The target is a bacterial YopX protein domain-containing protein.

Target sequence: MQLKDFDFRLWHNLSECFVEIRGGFLTANGKDEIVFEKSLIVPIDDENAEIELWSGFYDSKGTKLYEGDIVKYDSKTAPLVVVFERNTFYIIDTSIEKDLQVDCGTRLQCIYERSNGYKDNTIECVEVIGNIHENADLLKKRKSAYQM

Starting binder sequence: MSKIVEEFMSTFPGKNIMSKLKGASDERESERLYNIFKKLFVEFADEVEGLSEEEAEKIFDEFMKENL

Computed backbone of the complex, before any changes:
Amino acid sequence: MQLKDFDFRLWHNLSECFVEIRGGFLTANGKDEIVFEKSLIVPIDDENAEIELWSGFYDSKGTKLYEGDIVKYDSKTAPLVVVFERNTFYIIDTSIEKDLQVDCGTRLQCIYERSNGYKDNTIECVEVIGNIHENADLLKKRKSAYQM
Amino acid sequence: MSKIVEEFMSTFPGKNIMSKLKGASDERESERLYNIFKKLFVEFADEVEGLSEEEAEKIFDEFMKENL
Repeated sequence: MQLKDFDFRLWHNLSECFVEIRGGFLTANGKDEIVFEKSLIVPIDDENAEIELWSGFYDSKGTKLYEGDIVKYDSKTAPLVVVFERNTFYIIDTSIEKDLQVDCGTRLQCIYERSNGYKDNTIECVEVIGNIHENADLLKKRKSAYQM
Repeated sequence: MSKIVEEFMSTFPGKNIMSKLKGASDERESERLYNIFKKLFVEFADEVEGLSEEEAEKIFDEFMKENL
């Protein structure tokens, strides 16, 4: 992976926001500090800092798909969540039993390969509608798949 | 009867059944996945129509036999 192809976002639980990274750098000693928005310094072992990786894919509108994104996969399915599991990215239905979610889920790579034949890493059938931090209400008690 | 299984097939788990079973690496993985989806259908059928486990399993197995 070249550095230009690497991306992520950072959620900070205490500040309850995504952190804008303006001057963050890694040092040669592996004791790195990512400088967040002016005065916030987050140690690499800060338990309140959650890294969410970019999947390498874009949604139908050109939005990057990150871990923790909430997406619409089909006009009739409930909202789904992007996760990193089994060394790859899936969309899963979080309303079913947790230990079954990945087995019943779909890899982003599989959806991409079926959608348009490998251009621009765009998945035409997926649209980001929020994320698990700011839009958790999209996943809350609406009718489960079992009650439809 | 076929309506309840068709309703399940419109859910996200249900939409994935055929691709996941066809993508299984071997017969053991195929059986494992089949049983997971059957379990989910049994729970769905109980919640939506109150079907017994035995009746729901019959419906699922018959539908899958006709569509695999």

Every structure and outcome here is a computed prediction, with no laboratory measurement behind it.

Trial 1 makes the binder mutations K15N and I36W, which together are predicted to give a worse binder than the start. K15, in helix 2, originally forms a salt bridge with target D74 and rests against T77, while I36, in helix 3, packs against target L100 and D103. The variant has no reliable pose, so lost charge and added bulk are both possible causes. Neither mutation is kept.

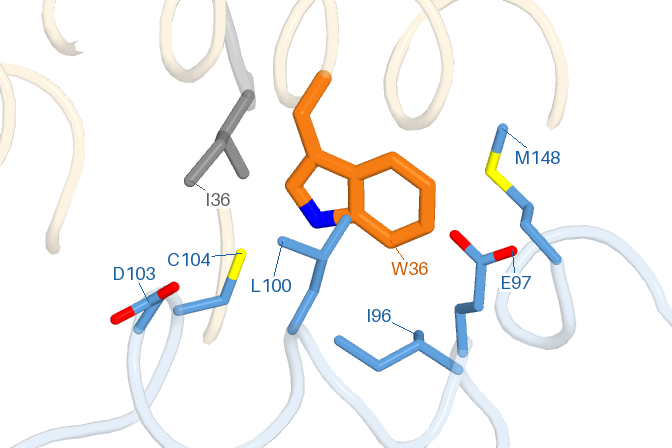
I36W near target L100, D103 and C104, with the old side chain gray, the new one orange and target residues blue. Only one of the repeated predictions is pictured each time, with dashes for its possible hydrogen bonds; only those that persist from model to model count as bonds in the text.

Trial 2 adds L33Y and E43Q to the starting design, which is expected to leave binding about the same. In helix 3, L33 only grazes target D103, and E43 lies near the like charge of target E97. Glutamine removes that charge, but the pose is too uncertain to interpret, and the pair is dropped.

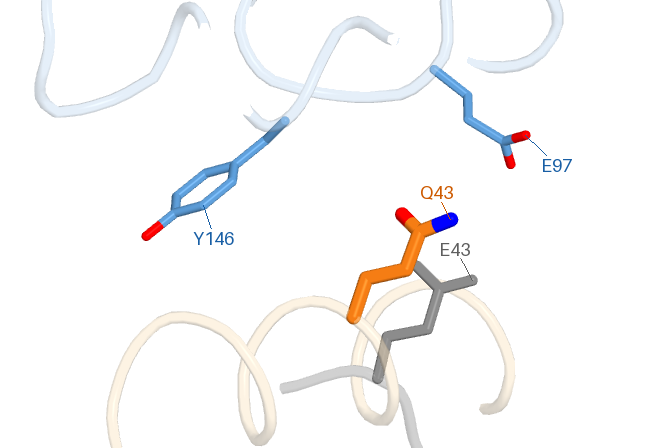
E43Q near target E97 and Y146.

For P13D with E47I, in trial 3, the predicted effect on binding is unfavorable. Binder P13 packs against target I96, whereas E47 hardly reaches target S144. Aspartate may be a poor neighbor for the nonpolar I96, although no dependable pose supports this. The starting design stays.

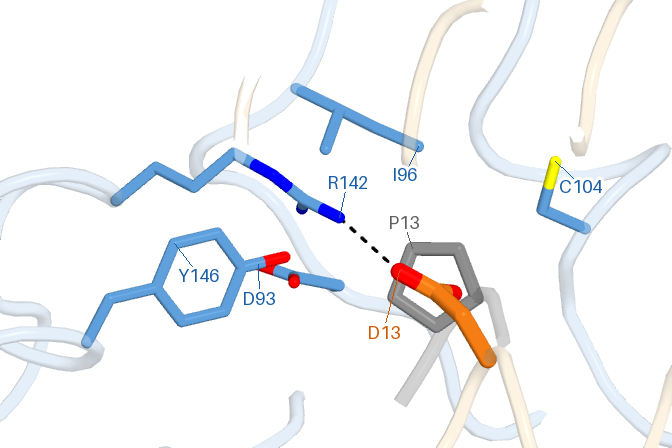
P13D near target D93, I96 and C104.

In trial 4, P13A with I36V is predicted to favor complex formation strongly. A13 gives up proline's contact with target I96 and only brushes C104, while V36 keeps the packing against target L100 and D103. Binder K39 gains contact with target L100, and binder K15 leaves T77. Alanine may regularize helix 2, or valine may let helix 3 settle closer, but the effects cannot be separated. This becomes the best design so far.

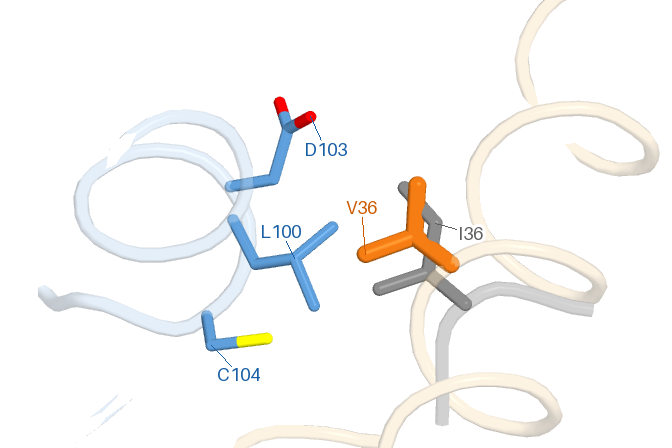
I36V near target L100, D103 and C104.

Trial 5 tests K20Q, which loses heavily on predicted affinity against the best design so far. K20, in helix 2, hydrogen-bonds to the backbone of target D103 and G105 and lies against D103. Glutamine is shorter and uncharged, so it probably cannot replace lysine's ammonium group there. No trustworthy pose emerges, and lysine stays.

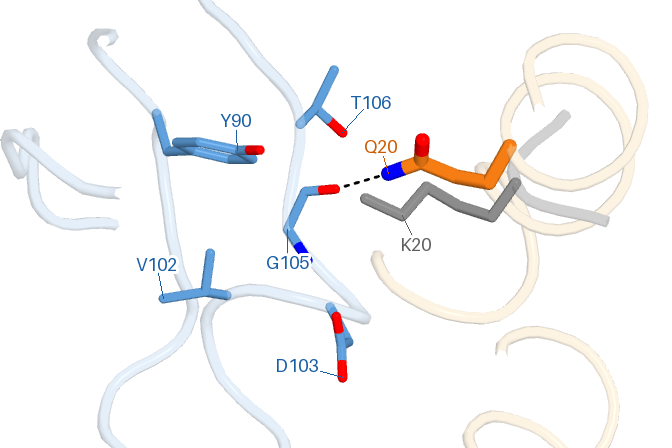
K20Q near target V102, D103 and G105.

In trial 6, the K39R variant is predicted to bind better. Lysine at this helix 3 position pairs with target E97 and packs against L100; arginine keeps both and adds a salt bridge to target D99. Its broad guanidinium group plausibly suits the neighboring carboxylates. Binder F12, N16 and I17 also gain packing against target T77, G105 and D103, respectively, while binder K15, L33 and F37 lose contacts. K39R joins the best design so far.

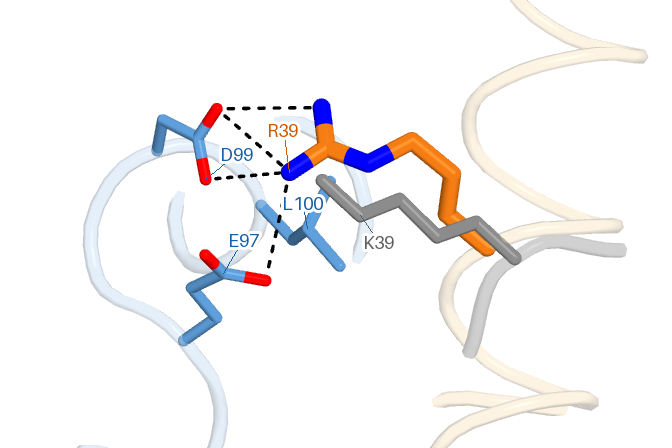
K39R near target E97, D99 and L100.

Trial 7 combines V36K and V48M, giving what is predicted to be a much worse binder. K36 retains valine's packing and adds a salt bridge to target D103 and a hydrogen bond to the D99 backbone. M48, however, loses valine's contact with target Y146 and only skims Q147. That loss, or the cost of partly burying lysine, may outweigh the new polar bonds. Both mutations are discarded.

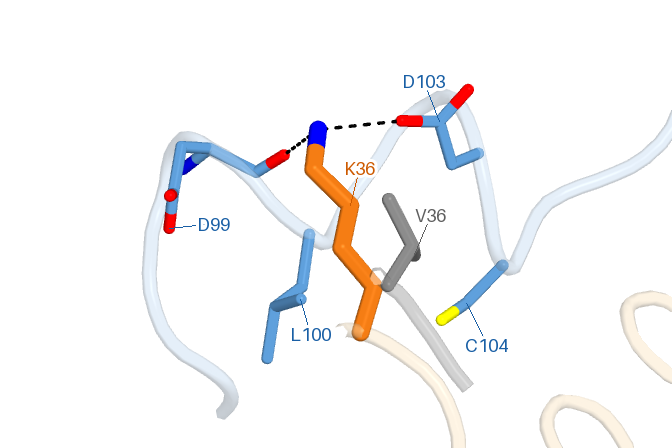
V36K near target D99, L100 and D103.

Adding E53K in trial 8 is expected to make little difference to binding. Neither side chain at this helix 4 position touches the target consistently, which likely explains why reversing the charge is tolerated. It is not retained.

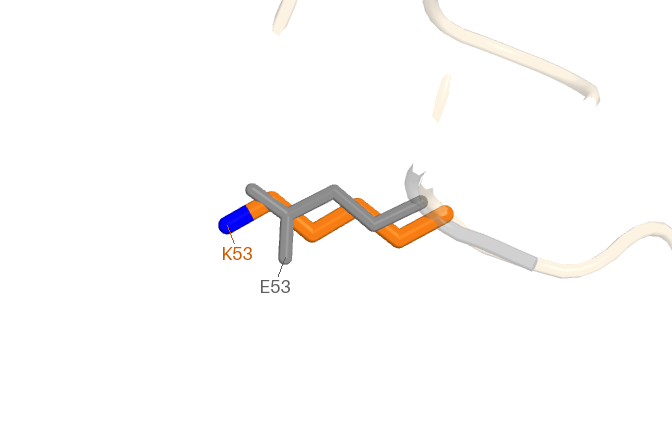
E53K, with no target residue close enough to be drawn.

For K20L with V48I, in trial 9, the computed verdict on binding is strongly unfavorable. Leucine cannot make K20's hydrogen bonds to the backbone of target V102, D103 and G105. The binder adopts a different pose, with L20 against target F8 and I51 and position 48 no longer on target Y146. V48I may contribute, but together with K20Q the result suggests that lysine anchors the pose. The pair is rejected.

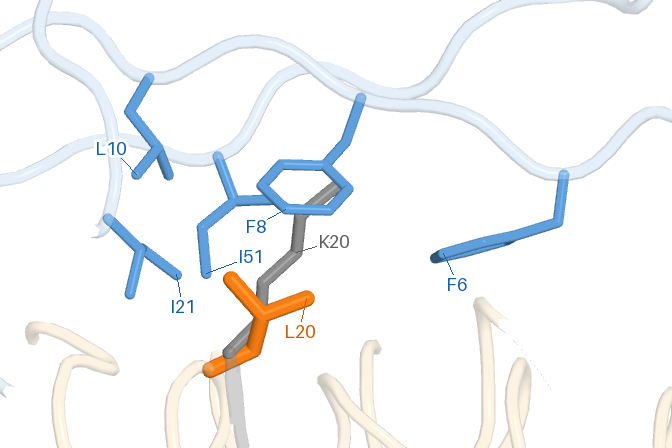
K20L near target F8 and I51, with the old binder laid onto the new pose.

In trial 10, A13L with E47H is predicted to disfavor complex formation strongly. Beforehand, binder A13 just reaches target C104, and E47 has a backbone hydrogen bond with target Q147. Leucine may crowd the interface, but the variant's pose is unreliable and either mutation could be responsible. Neither is kept.

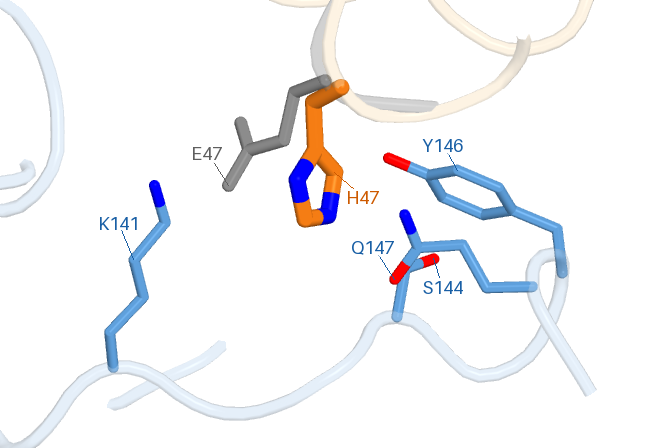
E47H near target S144, Y146 and Q147, with the variant laid onto the earlier design's pose.

Trial 11 tests I17S, which loses on predicted affinity. Isoleucine, in helix 2, packs against target D103, whereas the small, polar serine makes no lasting contact. Binder N16 also loses its packing on target G105. Restored contacts at binder K15, L33 and F37 apparently do not compensate, and isoleucine stays.

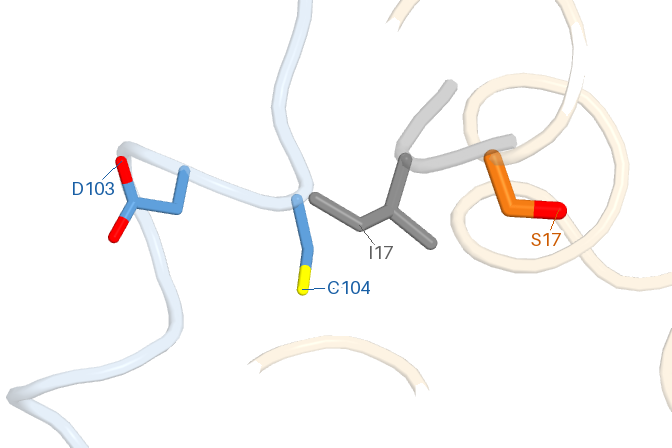
I17S near target D103 and C104.

In trial 12, the V5T variant is predicted to bind about as well as the best design so far. This helix 1 position makes no steady target contact with either residue. Contacts from binder V36 to target L100 and binder E47 to target Q147 disappear without evident cost. V5T is not retained.

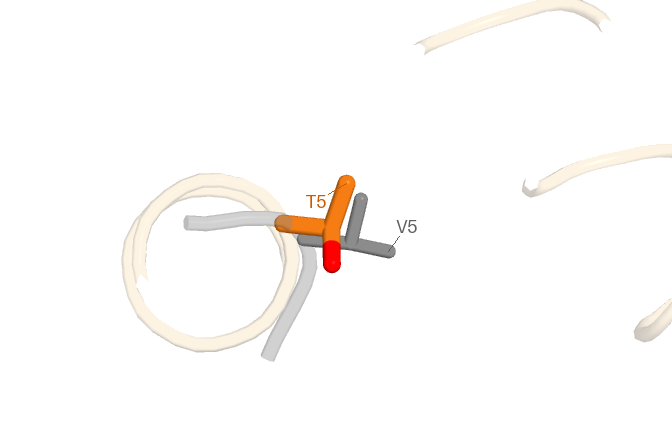
V5T, with no target residue close enough to be drawn.

Trial 13 makes L40Y, predicted to be a neutral change. Leucine, in helix 3, packs against target I96 and C104, but tyrosine keeps only I96. Binder N16, I17 and E47 lose contacts while A13, K15 and L33 gain them, so the rearrangements may cancel. Leucine stays.

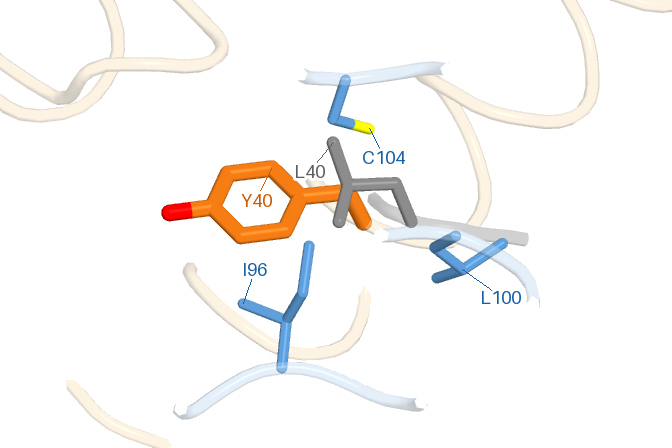
L40Y near target I96, L100 and C104.

Adding L40F in trial 14 is expected to weaken binding. Like tyrosine, phenylalanine keeps target I96 but loses C104, with similar changes elsewhere, and binder V36 also comes away from target L100. The contacts do not clearly explain why the two rings fare differently. The mutation is dropped.

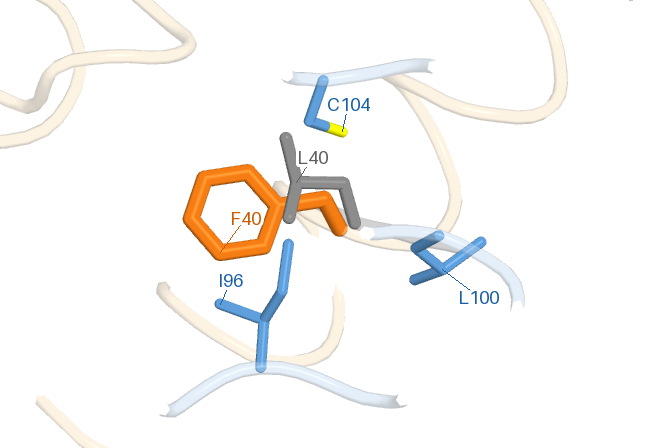
L40F near target I96, L100 and C104.

For E43D with L68Q, in trial 15, the predicted effect on binding is favorable. Binder D43 remains near the like charge of target E97, and the terminal residue 68 has no steady target contact before or after. Binder I17 gains packing against target C104. The shorter acid might ease repulsion, but the contacts do not establish this, and neither mutation is tested alone. Both enter the best design so far.

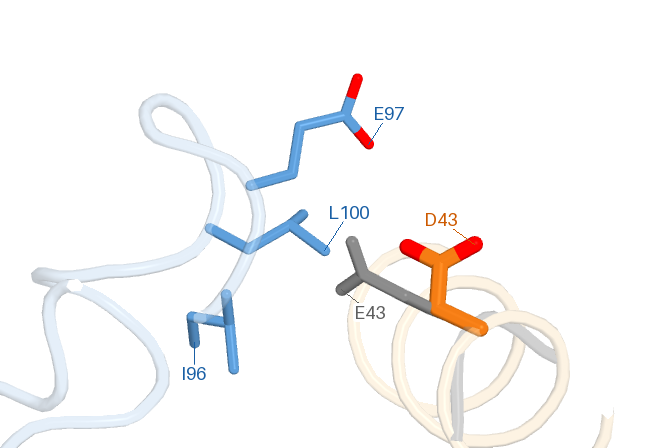
E43D near target I96, E97 and L100.

In trial 16, L40Y on this updated background is predicted to disfavor complex formation strongly. Tyrosine keeps target I96 but trades C104 for packing and a hydrogen bond with target D93. The pose shifts, and binder N16 and I17 lose their packing along target D103 to G105. The contrast with trial 13 suggests that tolerance of tyrosine depends on the rest of the binder. Leucine stays.

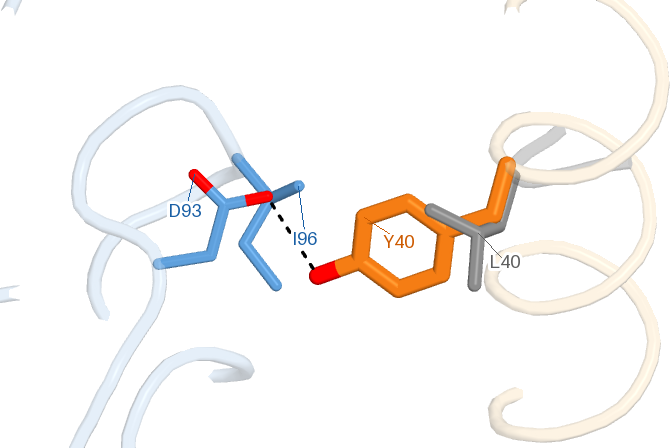
L40Y near target D93 and I96, with the old binder laid onto the new pose.

Trial 17 pairs Y34K with L40Y and loses heavily on predicted affinity. Binder position 34 has no steady target contact either way, and Y40 here preserves packing against target I96 and C104. However, binder N16 loses its hydrogen bond to target T106, and binder K20 its packing on D103. A disturbed helix 2 may explain the loss, and the pair is discarded.

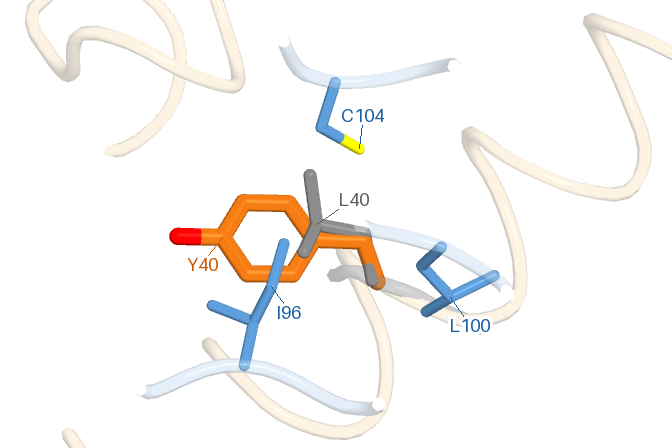
L40Y near target I96, L100 and C104.

In trial 18, the variant with L40Y and E49D is predicted to bind much worse. Binder position 49 stays out of steady contact, while Y40 again leaves target C104 and hydrogen-bonds to D93. The pose shifts and binder N16 and I17 lose packing, as in trial 16, so tyrosine is the likely cause. Neither mutation is kept.

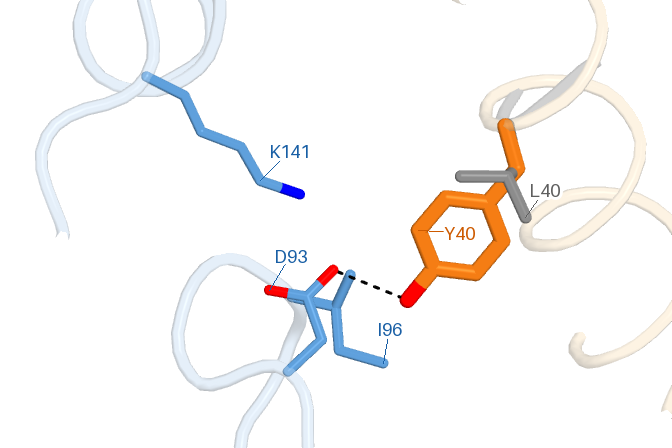
L40Y near target D93, I96 and K141, with the old binder laid onto the new pose.

The best design overall comes from trial 15 and carries P13A, I36V, K39R, E43D and L68Q. It has a confidently modelled interface and is predicted to bind far better than the start.

Final binder sequence: MSKIVEEFMSTFAGKNIMSKLKGASDERESERLYNVFKRLFVDFADEVEGLSEEEAEKIFDEFMKENQ

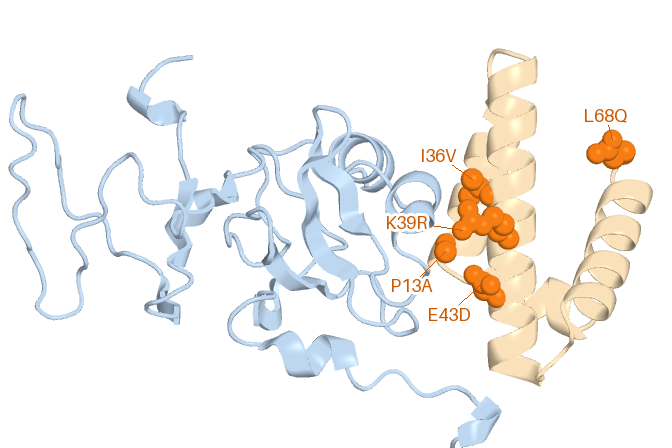
The final complex, with the target pale blue, the binder pale orange and side chains that differ from the start as orange spheres.

Against this target, the predictions favor a binder that grips the stretch from I96 to T106 with two helices. On binder helix 2, they favor lysine at 20 to hydrogen-bond with the target backbone and a nonpolar residue at 17 against target D103 and C104. Binder N16 adds hydrogen bonds to target C104 and T106, and F12 sits against target Y73, L80 and I91, although neither is varied.

On binder helix 3, the predictions favor arginine at 39 to bridge target E97 and D99, and leucine at 40 against target I96 and C104. Binder R32, also unvaried, pairs with target D103, and V48 covers target Y146. Alanine at 13, valine at 36 and aspartate at 43 are favored, but only on the evidence of paired mutations.

The predictions argue against replacing binder K20, putting serine at 17 or placing an aromatic ring at 40, and more tentatively against large residues at 13 and 36. An added polar bond is not enough when modelled packing is lost elsewhere, and the changes tried at binder positions 5 and 53 offer no predicted gain.